Designing a helical minibinder for a response regulator receiver domain

How does a small protein hold on to a surface that is part oil and part charge? That was the problem posed by this site on a response regulator receiver domain-containing protein from Desulfoluna. Leucines and methionines lay among acids, arginines and a loop with exposed backbone, so a binder had to cover the nonpolar groups without stranding the polar ones. Every structure and outcome here was a model prediction, and experiments might show something different.

The target sequence was: MVSLLVIDDDEALLNLYRLMLKRQGYRVHTAASGETGIRMFENGDYALVITDLVMGGMSGNGVAEYIRRSEKGVIPIIGVSGTPWQADARHFDAVMEKPVSMKDLVSSIRLLVGPPLEGEVAQRSGGVLRS

The starting binder was: SEEEQKEEKKEFVEKLEEQGDEYLKKSFSYFIAAIIQENGGYPSEEEKKEAYDDLKELIEENKEEKIEELEEELRRRQ

A model of the two together, with the target as the first chain:
């Protein structure tokens, strides 16, 4: 089971992420601050982190920089923001503008870490697709 | 004291119930907006009921976790 960490100071939005990503088969853990997100990151094993950029306290750029310097620094990180141009692109594998399309978010997660369950395979169409 | 701890827990639970009601309403509104964005139309009555029930369950799980954390803290004070 693929575990995700989602960091955003809007707790109602975190509930939406939990609902929608859980329905896709992911295990979802949430943090309502950058500081809490870092503590959870240190104490858990996650396949990917999704973080808001603009939060009270530690920013998403700060969260991403911390993760990159850690021993788990290669873990994929998706940034989300109403102001995506403020992302320090060095630290993120993808940056998305709010409001986030759940279809696009799931597609990015699958691209970066694969399907939520081992053995799920995307259907190739007509034998044309090679990657 | 035990009486002070019981009152602290009661007040904490009451606050969690109020917050949960607000989060449920706001999260459900976010769900509606997300479906409109994805599908270009409102979700069905069945989809709305299912999402509302699921969100309510998730929020209850969060409340239970927070209460358990408080209970552990209170045990450490003893």
């Amino acid at each position: 089971m693929v575990s995700l960490l989602v960091i955003d100071d809007d707790e109602a939005l975190l509930n939406l992420y939990r609902l929608m990503l859980k329905r896709q088969g992911y295990r979802v853990h949430t943090a309502a601050s950058g500081e809490t997100g870092i503590r959870m990151f240190e104490n858990g094993d996650y396949a990917l982190v999704i973080t808001d950029l603009v939060m009270g306290g530690m920013s998403g750029n700060g969260v991403a920089e911390y993760i990159r310097r850690s021993e788990k620094g290669v873990i994929p990180i998706i940034g989300v923001s109403g102001t995506p141009w403020q992302a320090d692109a060095r630290h993120f594998d993808a940056v998305m503008e709010k409001p986030v399309s759940m279809k696009d978010l799931v597609s990015s997660i699958r691209l970066l870490v694969g399907p939520p369950l081992e053995g799920e395979v995307a259907q190739r169409s007509g034998g044309v697709l090679r990657s | 004291s035990e009486e002070e701890q019981k009152e602290e827990k009661k007040e904490f639970v009451e606050k969690l119930e109020e917050q949960g009601d607000e989060y449920l309403k706001k999260s459900f509104s976010y769900f509606i907006a997300a479906i409109i964005q994805e599908n270009g139309g409102y979700p069905s009555e069945e989809e709305k009921k299912e999402a509302y029930d699921d969100l309510k369950e998730l929020i209850e799980e969060n409340k239970e976790e927070k209460i358990e954390e408080l209970e552990e803290e209170l045990r450490r004070r003893q």

Two binder helices met the target. On the first, Y30 and F31 covered a nonpolar patch around target L16, while E38 reached the target's S101, M102 and K103. On the second, L55 and L58 lay against target L19, and D54, E61 and K66 formed salt bridges. Each design was compared with the best so far, which I will call the reference. Changes always refer to binder residues.

We begin with F31->G/A51->V, whose predicted engagement with the target faded sharply. No reliable complex emerged. F31 had covered target L16, L19 and M20, whereas A51, on the second helix, had only grazed L19 and R23. Replacing an aromatic ring with helix-destabilizing glycine seemed the likelier cause, but neither change was tested alone.

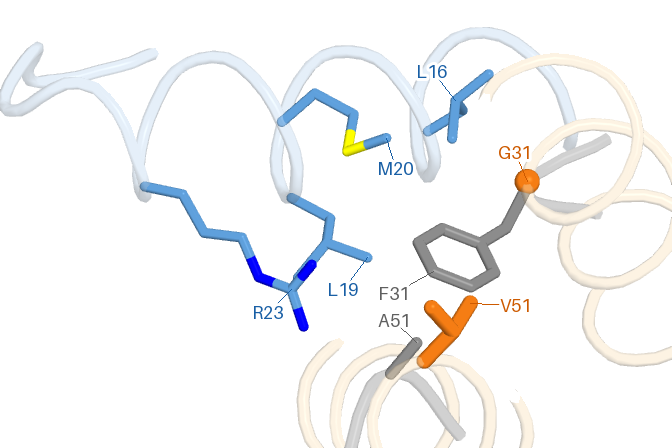
F31->G/A51->V near target L16, L19, M20 and R23, with old side chains gray, new ones orange and target residues blue. In every panel, a dashed line is a polar contact in that particular model; the text goes by what most predictions agree on, which may be fewer bonds.

For F31->L/L58->Q, the computed verdict was a loss. Leucine at 31 retained target L16 and L19 but lost M20. Glutamine at 58 still lay against R18 and L19, adding hydrogen bonds to R18 and the N15 backbone, while binder E61 lost its salt bridge to R18. The new bonds apparently could not cover the pair's costs.

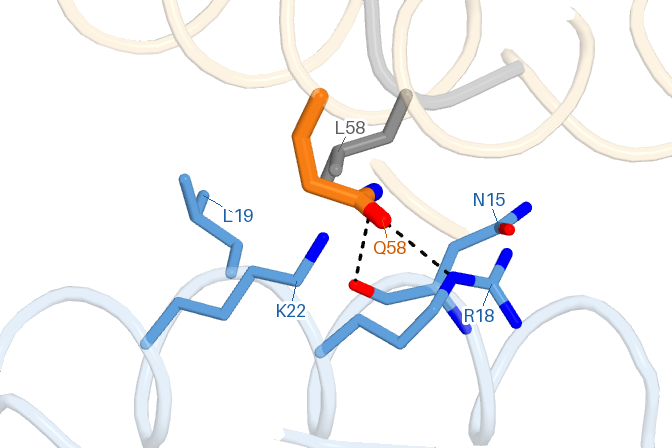
L58->Q beside target N15, R18, L19 and K22.

Predicted binding after A34->S was about the same. This first-helix alanine had skimmed target L16, and serine came lightly against M20 and M102 as well. There seemed to be room for a hydroxyl, but little reward.

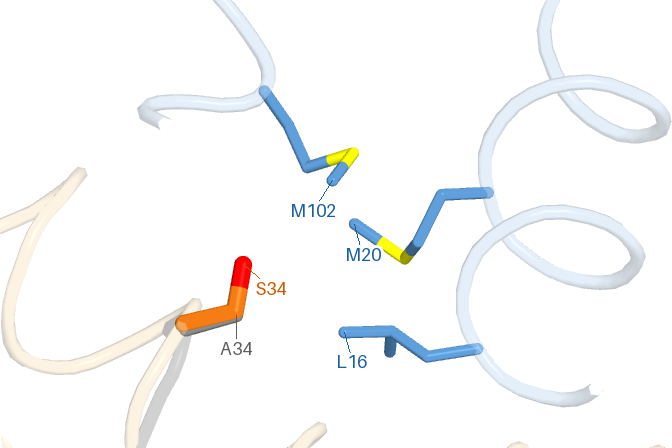
A34->S beside target L16, M20 and M102.

The model's guess was that L55->V weakened binding severely. Leucine had rested against target N15 and L19, and with valine no dependable pose was found. Valine is shorter and less comfortable in a helix, and either property could have mattered.

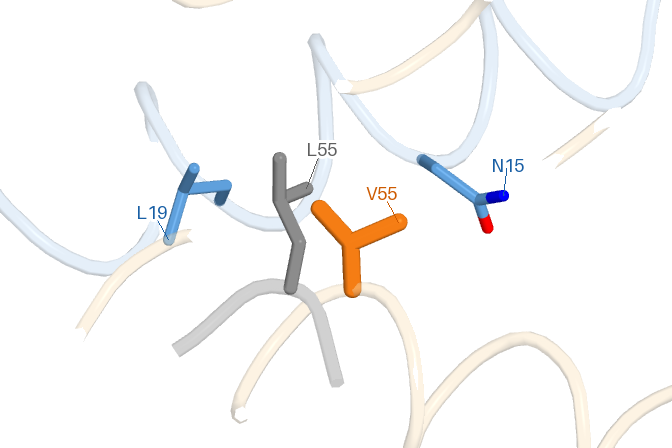
L55->V beside target N15 and L19.

As a result of E38->Q, predicted affinity was essentially neither gained nor lost. Glutamate had hydrogen-bonded to target S101 and the backbone of M102 and K103, yet glutamine merely brushed M20 and M102. The contacts did not explain why giving up those bonds cost so little.

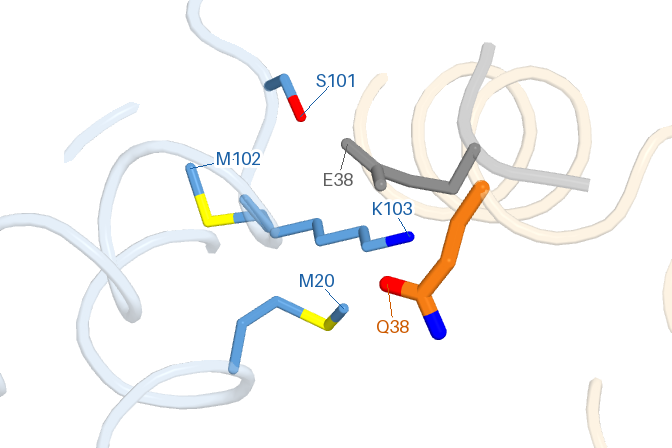
E38->Q with target M20, S101, M102 and K103.

The E50->R variant's modelled engagement remained steady. On the second helix, E50 had scarcely reached target R23, and arginine put a like charge nearby. Perhaps water softened the repulsion at this edge of the interface.

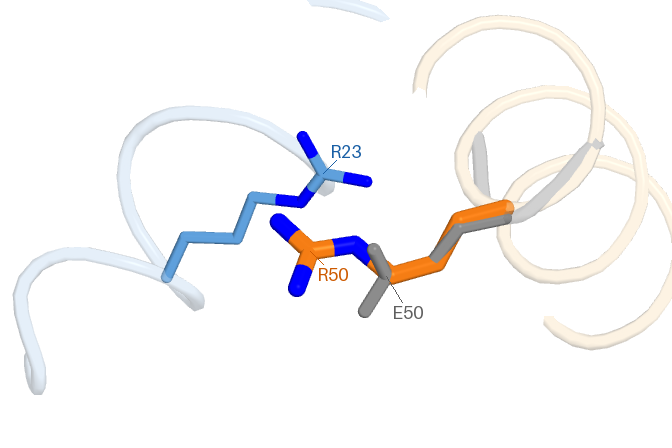
E50->R beside target R23.

The computed verdict on F31->I/E38->K was a heavy loss. Of the phenylalanine's three target partners, isoleucine kept only L16. Lysine traded the hydrogen bonds around S101 for a salt bridge to target D104. The whole binder shifted, and its S27 lost hydrogen bonds to N15 and the A12 backbone. Either change might have driven that movement.

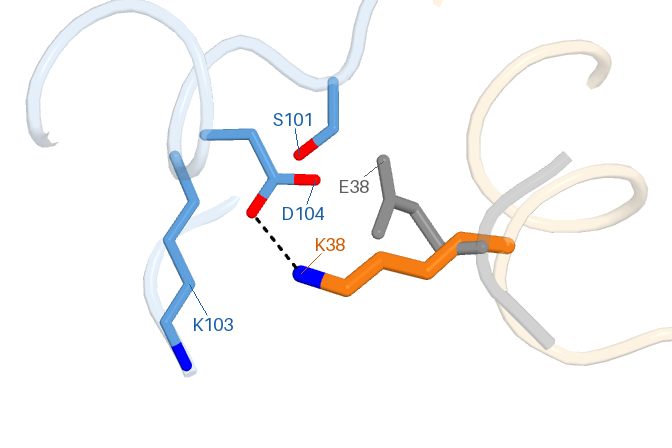
E38->K with target S101, K103 and D104, the old binder superimposed on the new pose.

After I59->H, binding was predicted to be weaker. Both side chains made only glancing contact with target N15 from the second helix, but binder S27 lost its hydrogen bond to that asparagine. Histidine may have disturbed how the binder's helices sat together.

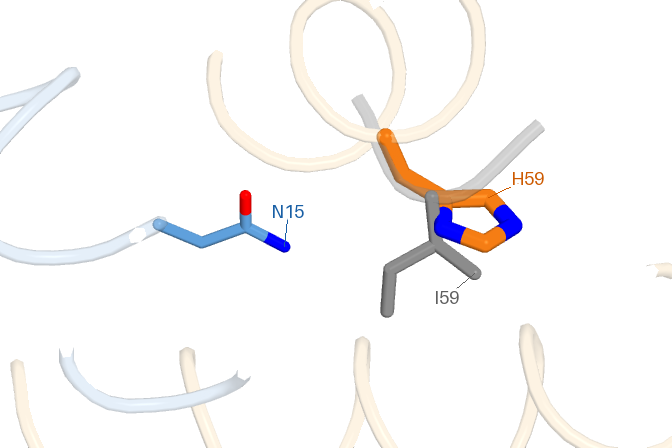
I59->H beside target N15.

The model suggested that D54->Y weakened binding. Aspartate had lain against target L19 and formed a salt bridge with R23. Tyrosine kept L19 and reached K22, but gave up the bridge. Binder F31 also lost L16, and L58 lost L19, so the ring probably unsettled neighbouring packing too.

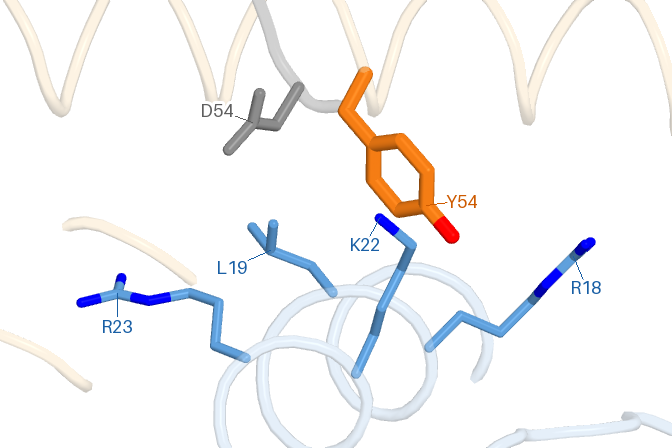
D54->Y with target R18, L19, K22 and R23.

With E38->Q/L58->E, predicted affinity fell. Glutamine again gave up the hydrogen bonds at 38. Glutamate at 58 formed salt bridges with target R18 and K22 but left L19, while binder F31 lost L19 and E61 lost R18. Since E38->Q alone had been neutral, I suspected position 58, where charge seemed a poor substitute for nonpolar cover.

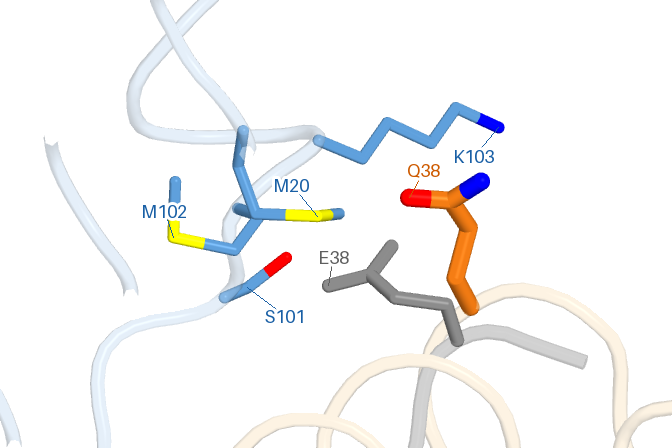
E38->Q, paired here with L58->E, near target M20, S101, M102 and K103.

The Y30->W/N62->Y variant's predicted engagement dropped steeply, and no convincing pose remained. Y30 had hydrogen-bonded to target D10 and nestled against D10, A12, L13 and L16, while N62 had hydrogen-bonded to R18. Both replacements were bulkier and altered the polar groups on offer, so their effects could not be separated.

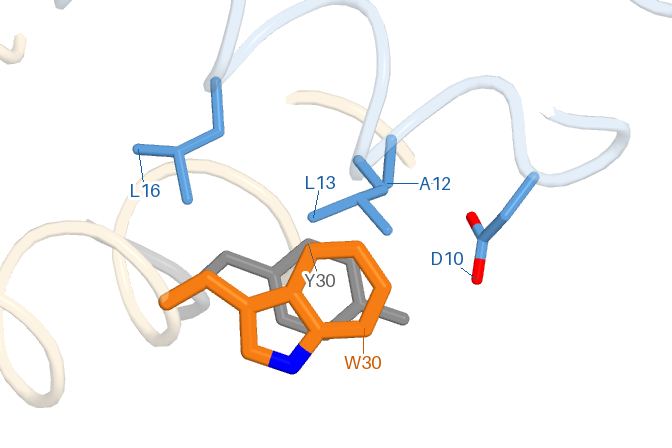
Y30->W with target D10, A12, L13 and L16.

For L58->I, the computed verdict was a gain, and this design became the reference. Isoleucine preserved the leucine's contacts with target R18 and L19 and added N15, while binder N62 gained a hydrogen bond to N15. Moving a branch closer to the backbone apparently improved the fit without sacrificing nonpolar bulk.

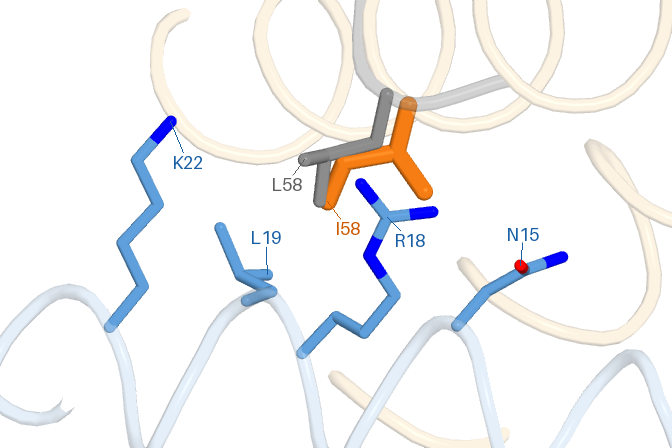
L58->I with target N15, R18, L19 and K22.

Predicted binding after I58->T was much weaker. Threonine only grazed target N15 and R18 and no longer reached L19. Farther away, binder F31 lost L16, and E38 lost its hydrogen bonds to S101 and the M102 backbone. Threonine branches at the same carbon as isoleucine, so size and nonpolar character probably mattered alongside shape.

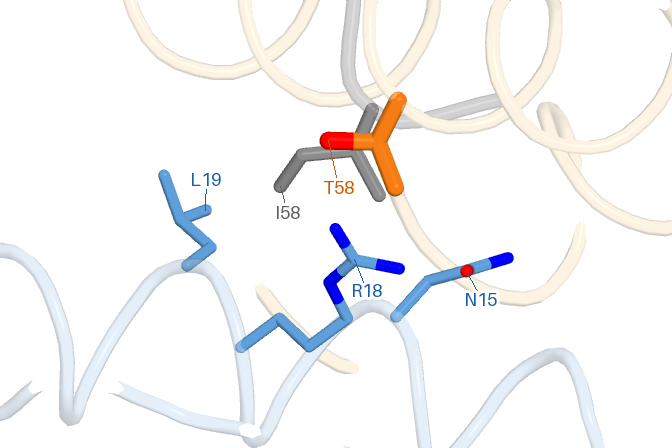
I58->T beside target N15, R18 and L19.

The model's guess for E38->F/E61->A was weaker binding. Phenylalanine leaned on target M102 and K103 without the glutamate's hydrogen bonds. Alanine gave up the salt bridge to R18, and binder N62 lost its hydrogen bond there too. With polar contacts gone at both places, neither change could be singled out.

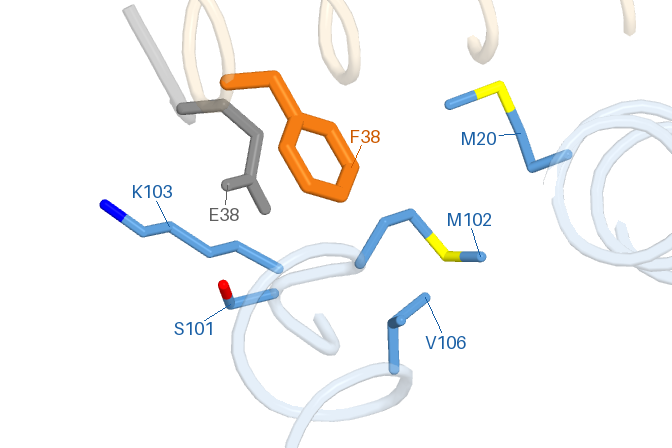
E38->F with target M20, S101, M102, K103 and V106.

N39->Y left predicted affinity about where it had been. This first-helix asparagine had only just reached target K103, and tyrosine made no lasting contact. The position seemed peripheral.

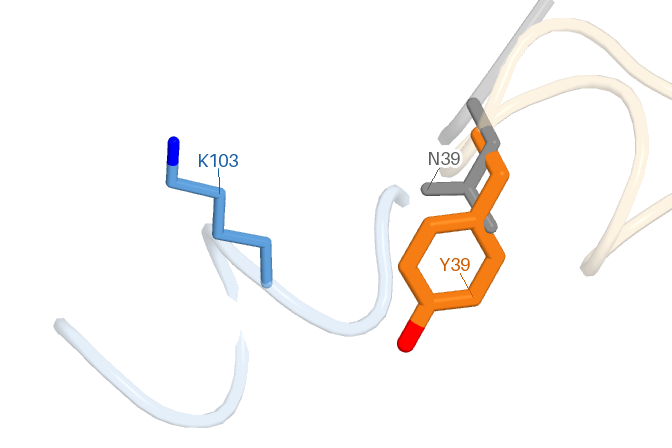
N39->Y near target K103.

The E38->L/I58->Q variant's modelled engagement declined drastically, leaving no trustworthy complex. Leucine could not supply the side-chain hydrogen bonds around target S101, and glutamine put a polar amide where isoleucine had covered L19. Plausibly, both helices lost their footing together.

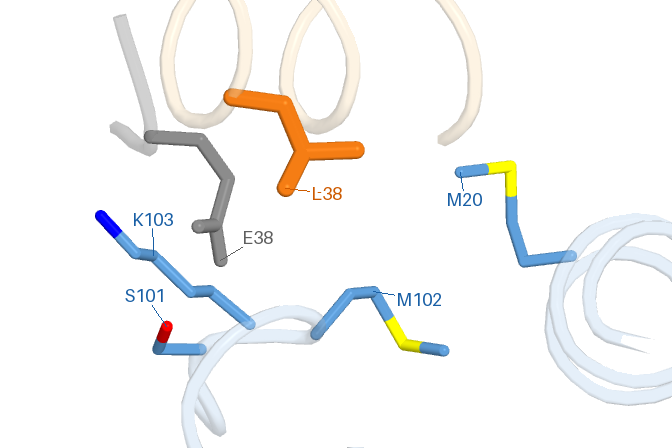
E38->L with target M20, S101, M102 and K103.

The computed verdict on Y23->F/E38->D was a gain, making it the new reference, with I58 retained. Phenylalanine, on the first helix, kept the tyrosine's contact with target E11 and added A12. Aspartate maintained the hydrogen bonds to S101 and the M102 and K103 backbone, and binder Q37 settled against S101. The shorter acid may have allowed a snugger approach, although the improvement could have come from either change.

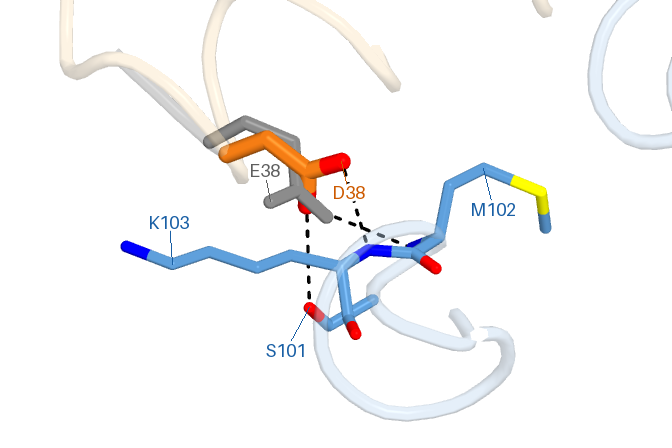
E38->D beside target S101, M102 and K103.

After D38->L/D54->Y, binding was predicted to be far weaker. Leucine touched only target K103, and tyrosine again exchanged the R23 salt bridge for contact with K22. Binder Y30 lost packing against D10, F31 lost L16, and Q37 lost a hydrogen bond to the P99 backbone. D54->Y alone had cost less on an earlier reference, suggesting that leucine added to the damage.

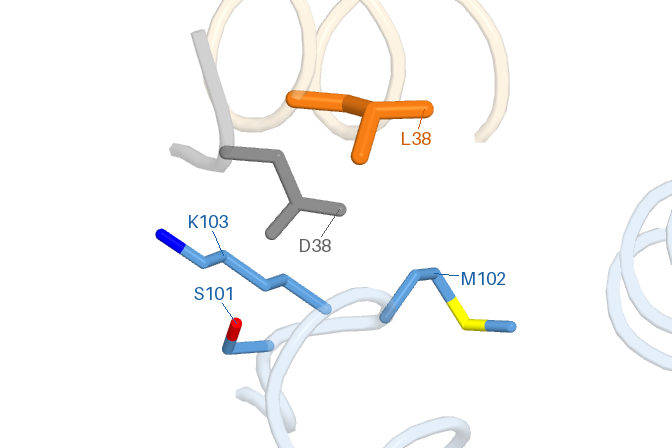
D38->L beside target S101, M102 and K103.

The best design therefore carried Y23->F/E38->D/L58->I. It had a confidently modelled interface and was predicted to bind far better than the start.

Its sequence was: SEEEQKEEKKEFVEKLEEQGDEFLKKSFSYFIAAIIQDNGGYPSEEEKKEAYDDLKEIIEENKEEKIEELEEELRRRQ

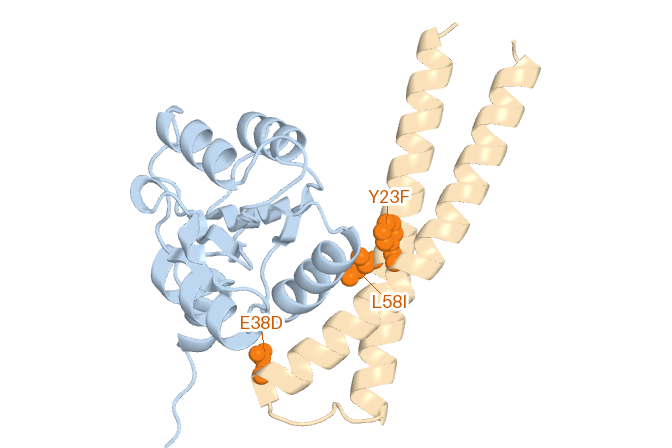
The final complex, with the target pale blue, the binder pale orange and side chains that differ from the start as orange spheres.

So what did this target want? The predictions favored substantial nonpolar cover over its L16, L19 and M20, supplied by binder F31, L55 and I58, with Y30 extending the cover to L13 and bonding to D10. The evidence was clearest for leucine at 55 and isoleucine at 58, since positions 30 and 31 changed only in pairs.

Around that centre, the favored design matched charges: binder D54 to target R23, E61 to R18, K26 to D10 and K66 to E11. S27 and N62 hydrogen-bonded to target N15, and F23 rested on E11 and A12. Aspartate at 38 suited the backbone of target M102 and K103, although glutamine's neutral result showed that an acid was not obligatory. Positions 34, 39 and 50 tolerated the one substitution tried at each.

The predictions argued against shrinking the central side chains, making 58 polar, or putting tyrosine at 54 or histidine at 59. Designs with lysine or a nonpolar residue at 38 also fared poorly, though always alongside another change. Overall, they favored small refinements of shape that kept both the nonpolar centre and its polar rim intact.